# Designing a nanobody against a Burkholderiaceae DUF4440 domain-containing protein

Target sequence: MNAVAERSPALVAPDAQTLSRLRDLDAAMLALPQTEIAIDHLIHGGMYARTAHVPADQLVSGALLHRATVLVISGDVTVFTGTDAVRLTGFHILPGSAGRKQLFRTHTETHMTMVLRSDAQSVDEAEHEFTSEPELLMKSAGSVTITGEKA

Starting nanobody: QVQLVESGGGSVQAGGSLRLSCVASGDNFIFELMGWFRQAPGKEREGVAALLDGSSTKYYADSVKGRFTVSLDNAKNTVYLQMNSLKPEDTALYYCAAIALRYRSKSIWDIFAYWGQGTQVTVSA

Predicted starting complex, target first:
Amino acid sequence: MNAVAERSPALVAPDAQTLSRLRDLDAAMLALPQTEIAIDHLIHGGMYARTAHVPADQLVSGALLHRATVLVISGDVTVFTGTDAVRLTGFHILPGSAGRKQLFRTHTETHMTMVLRSDAQSVDEAEHEFTSEPELLMKSAGSVTITGEKA
Amino acid sequence: QVQLVESGGGSVQAGGSLRLSCVASGDNFIFELMGWFRQAPGKEREGVAALLDGSSTKYYADSVKGRFTVSLDNAKNTVYLQMNSLKPEDTALYYCAAIALRYRSKSIWDIFAYWGQGTQVTVSA
């Protein structure tokens, strides 16, 4: 007897109509009372890693990401791409294309790390590189680690 | 197509109570979030209360905590806002909103934000 393993999905850039719908969701989401979410930042070796520690039962708008990323998810979360809904339970590593934008619904505490290539030397510089929607970046009392290591 | 219809608005004196209802109708949809927003003249629209379907977690603006309660009746696709101890500053047009999946088949789902037309709440001193 063999269990059929499902591949982790790739998160791709939506088409323009879908992107417009996701941005309409942003307006509603930003007007809601906001939950504080801890964000850890790491800049090391030509890479930026951003980890969100999201409590259970949150709905989170993701910013449009201009860069390709590797997304690491640990928890239980439904990812809405605008045309699909995928529930991820446990540990997953996903490719994310440049231009991706998603909405996330957590069912348990879920940790989401994105890793992307970056020559930034500060968090602010990195954030300006990967998105033009800074209002959607979660604010936190998390850690910042910048090692100075080059790629 | 999903439609949201609010009811229950009206005029009340300070200290009074009102219960707003929002009925969702349409085919092939599932809510992820339902909530209430308000807009007073000359002010930006603000989120008042919201809940996620299938969760006990509820969100409230600081200005209404302890006075307002949001609840959902899944059988009727209806979200309620119980407003107690109303104050003149609660005067606003109250909108129901939802974030919902609308599906065309078992494997094709779209996610949308939907808004009602609003119901007026007026609180006099």

The site combines a helical stretch of the target, including R21, L25 and M29, with strands bearing D57, L59, F80 and R105 and a loop spanning G82 to D84. Initially, the nanobody's CDR2 lies against the strands, CDR3 covers the helix and loop, and CDR1 and the framework meet the area around target L32.

All structures and effects of changes are inferred from computational predictions, not measured. Each design modifies the reference, the best sequence so far. Changes always name binder residues, numbered sequentially along the chain rather than by an antibody scheme.

## The CDR2 and CDR3 loops

What does A50L + D110W do? A50 in CDR2 grazes target L32, while D110 in CDR3 packs against target R21 and forms a salt bridge with it.

Result: Predicted affinity decreases sharply, and the starting sequence remains the reference. The model cannot place this binder reliably. Either larger side chain may crowd the interface.

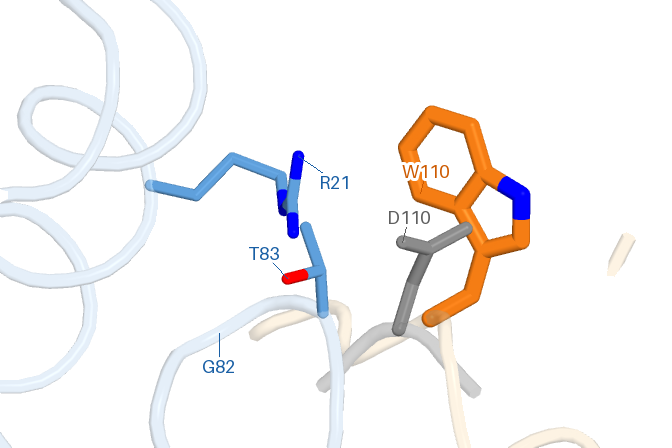
D110W, overlaid on the earlier pose near target R21, G82 and T83, with the old side chain gray, the new one orange and target residues blue. Only one of the repeated predictions is pictured each time, with dashes for its possible hydrogen bonds; the description keeps to bonds found in a majority of the models.

How does D53N + I108F fare? D53 in CDR2 hydrogen-bonds to target R105 through its backbone, and I108 in CDR3 has no consistent contact.

Result: Predicted binding is improved, making this the reference. N53 keeps the backbone bond, F108 brushes target T83, and binder W109 stops packing on target A85. These small shifts do not explain the gain.

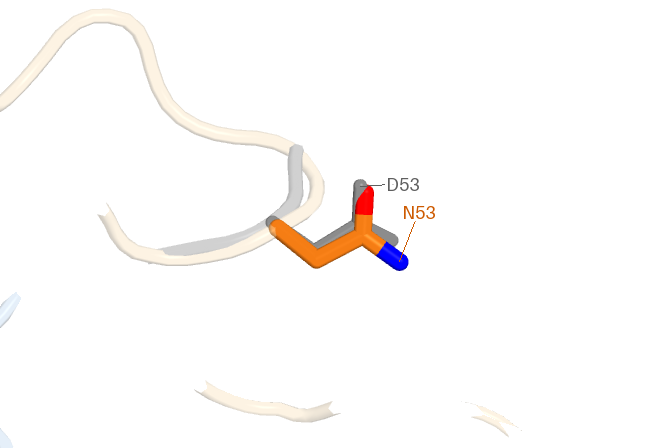
D53N, with no target residue near enough to draw.

What about W109G + F112S, both in CDR3? W109 makes backbone-to-backbone hydrogen bonds with target T83 and D84, and F112 rests on target R21.

Result: The pair is predicted to boost binding and is carried forward. G109 retains the bond to D84, which needs no side chain. S112 hydrogen-bonds to R21, while binder I111 loses its backbone bond there and binder I99 gains packing on target L59. Shedding two large rings may help the loop settle.

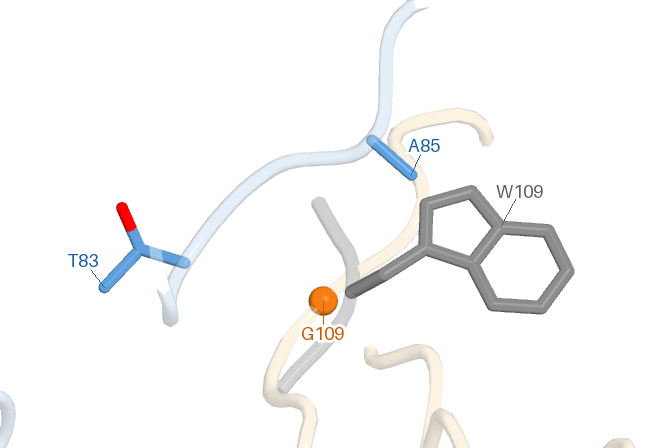
W109G beside target T83 and A85.

What follows from L52A + L101G? L52 in CDR2 packs on target D57, Q58 and R105, and L101 in CDR3 on target A85.

Result: This design is much less likely to bind, by the model, and is dropped. A52 only skims R105, and G101 has no lasting contact. Removing both leucines probably leaves gaps over the strands, though their separate costs are unknown.

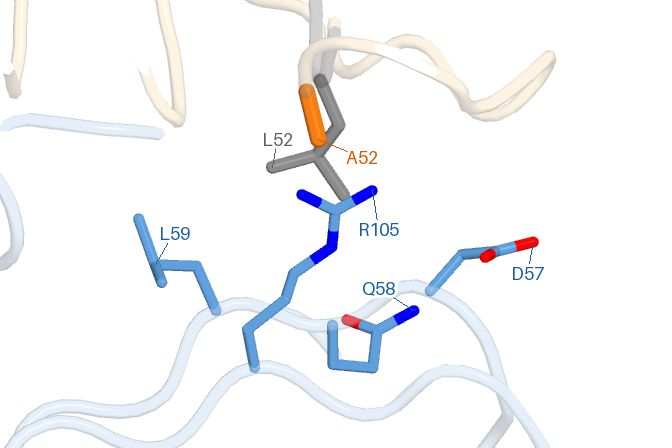
L52A with target D57, Q58, L59 and R105.

Does S105G matter? This CDR3 serine makes no regular contact with the target.

Result: Predicted binding is essentially unchanged, so the reference stays. Glycine makes no steady contact either, and binder I99 loses its packing on target L59. The serine side chain appears to contribute little.

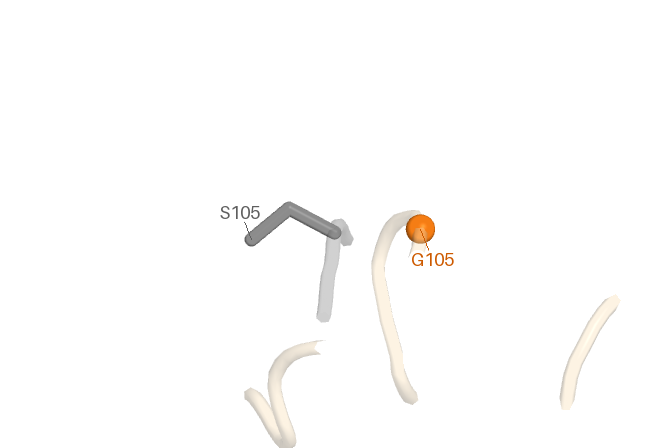
S105G, with no target residue within drawing range.

What happens with L52K + A113M? L52 lies against target D57, Q58 and R105, while A113 in CDR3 lightly touches target L25.

Result: Predicted binding is greatly reduced, and both changes are discarded. No reliable pose emerges. Lysine could pair with D57, but would also put a positive charge near R105, and methionine may be too long for its space.

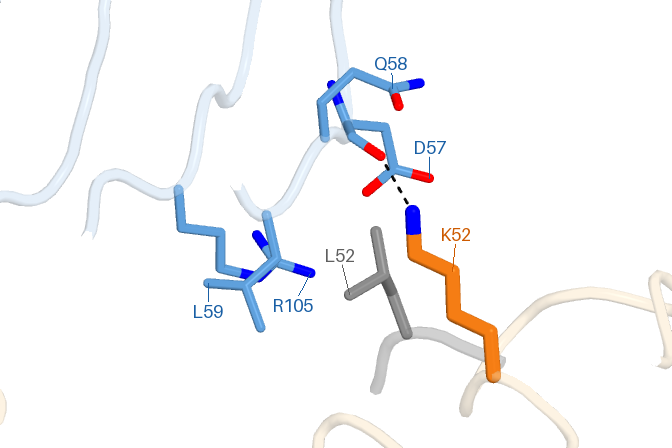
L52K among target D57, Q58, L59 and R105.

## CDR3 and the target helix

How does the interface respond to I99Y + G109S? I99 contacts the hydrophobic target residues L25, M29 and L59, and G109 bonds to the backbone of target D84.

Result: Predicted affinity decreases steeply, leaving the reference in place. Y99 reaches target L25 and L103 but loses M29 and L59. S109 merely grazes target T83, and binder D110 no longer packs on target R21. Since position 109 previously held tryptophan, a poorly fitting tyrosine is the likelier cause, though it is not tested alone.

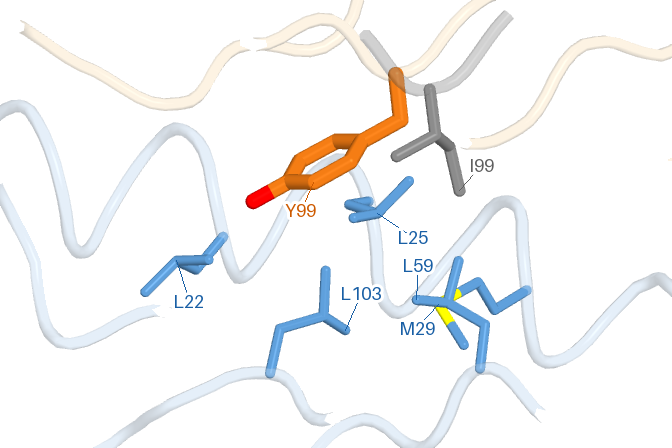
I99Y amid target L22, L25, M29, L59 and L103.

What is the effect of D110Q? D110 has both packing and a salt bridge with target R21.

Result: The model finds it about equally likely to bind, and D110 stays. Q110 keeps the packing without the salt bridge, and binder F108 now packs on target T83. The charge pair seems dispensable, perhaps because water competes for it.

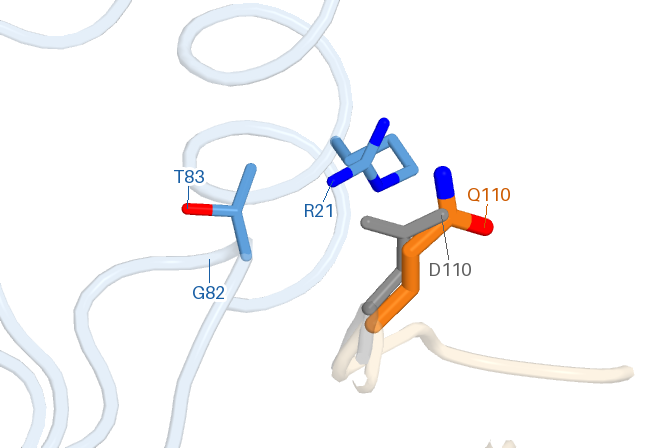
D110Q near target R21, G82 and T83.

And A113V? The alanine makes only slight contact with target L25.

Result: Predicted affinity increases, and this becomes the reference. V113 packs on target D24 and L25. Its two extra methyl groups probably fill spare room against the helix, and here the gain belongs to a single change.

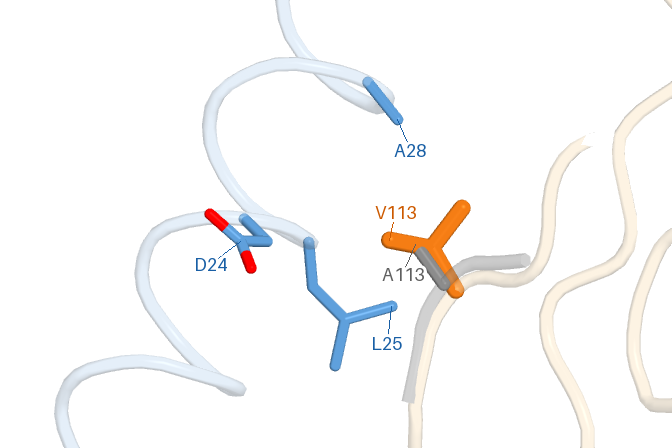
A113V next to target D24, L25 and A28.

What does I99L + S112E bring? I99 sits against target L25, M29 and L59, and S112 hydrogen-bonds to target R21.

Result: The pair is predicted to diminish binding and is not kept. L99 loses L59, and E112 packs on R21 without forming a hydrogen bond or salt bridge. Binder Y59 also loses contacts with target P33 and Q58, and binder G109 a backbone bond to target T83. Altered branching at 99 or extra length at 112 may shift the fit.

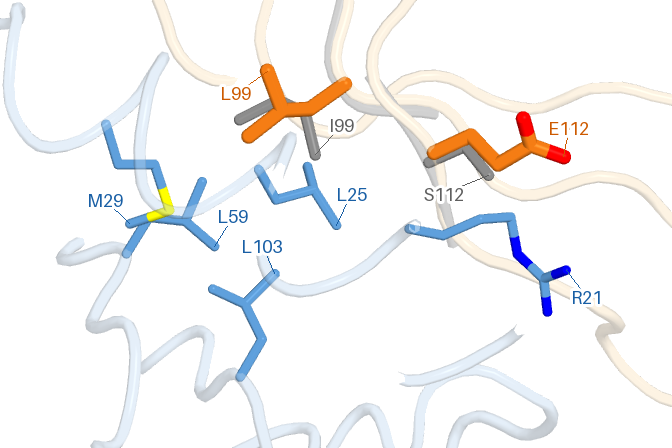
I99L + S112E with target R21, L25, M29, L59 and L103.

## CDR2 and the edges of the site

Does N53T make a difference? N53 bonds to target R105 through its backbone.

Result: Predicted binding holds steady, and N53 remains. Threonine makes the same backbone bond. Binder S55 and Y59 lose hydrogen bonds to the target's D57–Q58 segment, suggesting that these add little.

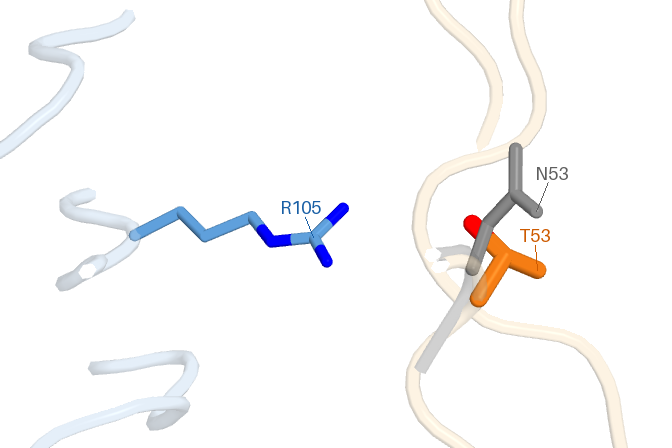
N53T beside target R105.

How does S55T + F108I compare? S55 in CDR2 packs on and hydrogen-bonds to target D57, while F108 brushes target T83 and D84.

Result: Predicted affinity is about the same, so neither change is adopted. T55 keeps the packing but not the bond, I108 touches as lightly as phenylalanine, and binder I111 gains contact with target L103. A ring at 108 seems unnecessary here.

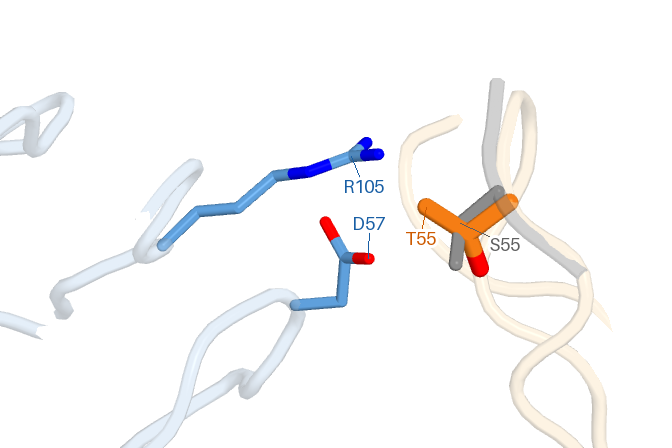
S55T near target D57 and R105.

What comes of G54K + S112D? G54 in CDR2 skims target R105, and S112 hydrogen-bonds to target R21.

Result: Predicted binding is unchanged overall, and the reference stands. K54 still makes only glancing contact. D112 packs on R21 and forms a salt bridge, but lies close to target D24, so repulsion may offset the attraction.

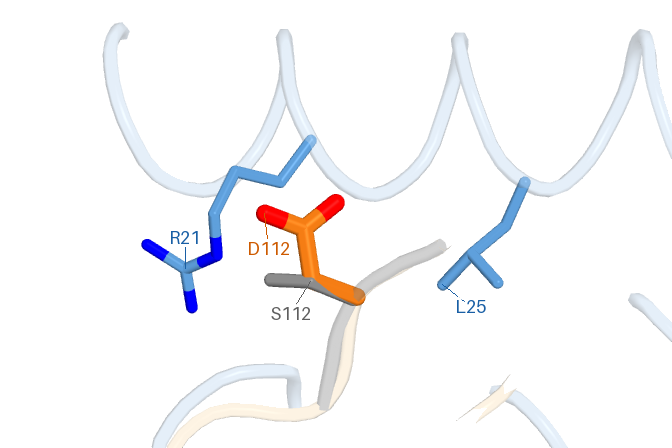
S112D with target R21 and L25.

What about S55T + T57R in CDR2? S55 packs on and hydrogen-bonds to target D57, which binder T57 only grazes.

Result: The design is neither more nor less likely to bind, by the model, and is set aside. T55 keeps only the packing. Binder R57 hydrogen-bonds to the backbone of target A56 and D57, while binder Y59 loses its bonds to target D57 and Q58. The exchange may simply balance out.

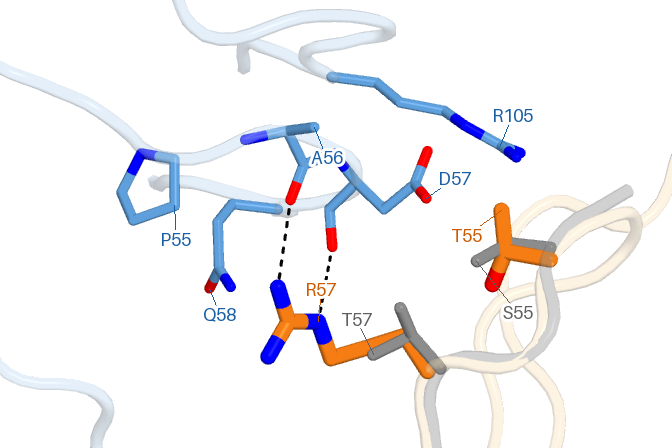
S55T + T57R along target P55, A56, D57, Q58 and R105.

How does S55H + S107L perform? S55 has its packing and hydrogen bond with target D57, and S107 in CDR3 lightly touches target D84.

Result: Predicted affinity stays level, and the reference is retained. H55 packs on D57 and bonds to both it and target R105, and the L107 backbone bonds to target R7. Possibly offsetting this, binder Y59 loses its bond to target Q58 and binder W115 its packing on target A28.

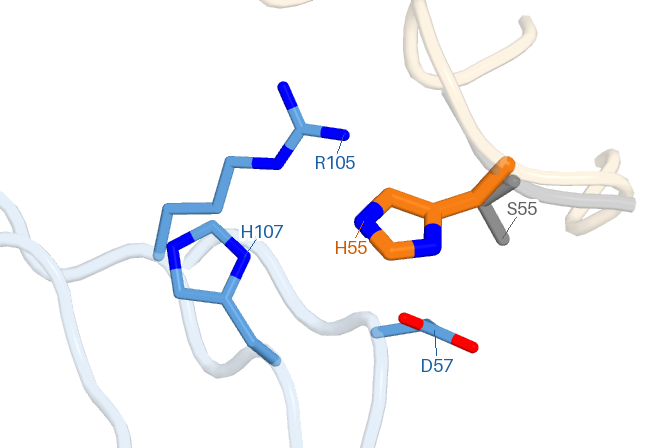
S55H near target D57, R105 and H107.

## The whole interface

The best design carries D53N + I108F + W109G + F112S + A113V. It has a confidently modelled interface and far better predicted binding than the start.

Final nanobody: QVQLVESGGGSVQAGGSLRLSCVASGDNFIFELMGWFRQAPGKEREGVAALLNGSSTKYYADSVKGRFTVSLDNAKNTVYLQMNSLKPEDTALYYCAAIALRYRSKSFGDISVYWGQGTQVTVSA

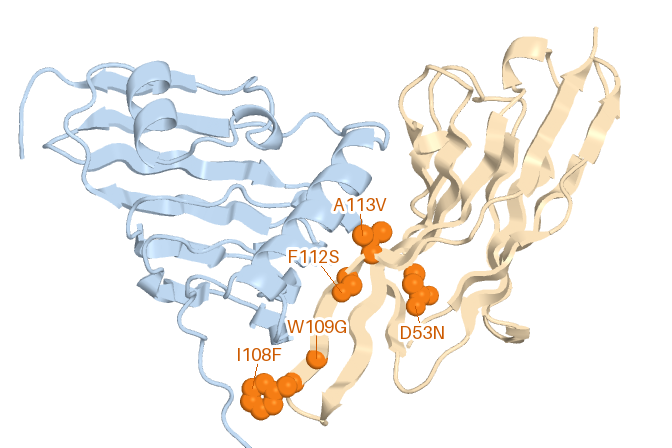
The final complex, with the target pale blue, the binder pale orange and side chains that differ from the start as orange spheres.

What does this target want from a binder? The predictions favor well-fitted aliphatic side chains: I99 against target L25, M29 and L59, V113 against D24 and L25, L52 across D57, Q58 and R105, and L101 against F80 and A85. Only V113 is supported by an isolated change.

The modelled interface also rests on binder residues never varied. I111 packs on target L25 and F80, L33 and F37 meet target L32, and E32 forms a salt bridge with target R105. Backbone hydrogen bonds from binder G109 and I111 hold the target's G82–D84 loop, and small residues at 109 and 112, glycine and serine, are favored together over aromatics.

The predictions tolerate several polar residues at binder positions 53, 55 and 110, but extra hydrogen bonds or salt bridges around the edges bring no net gain. They disfavor designs that shorten or charge L52, strip L101, replace I99, or add bulk at both 50 and 110, although each warning comes from paired changes.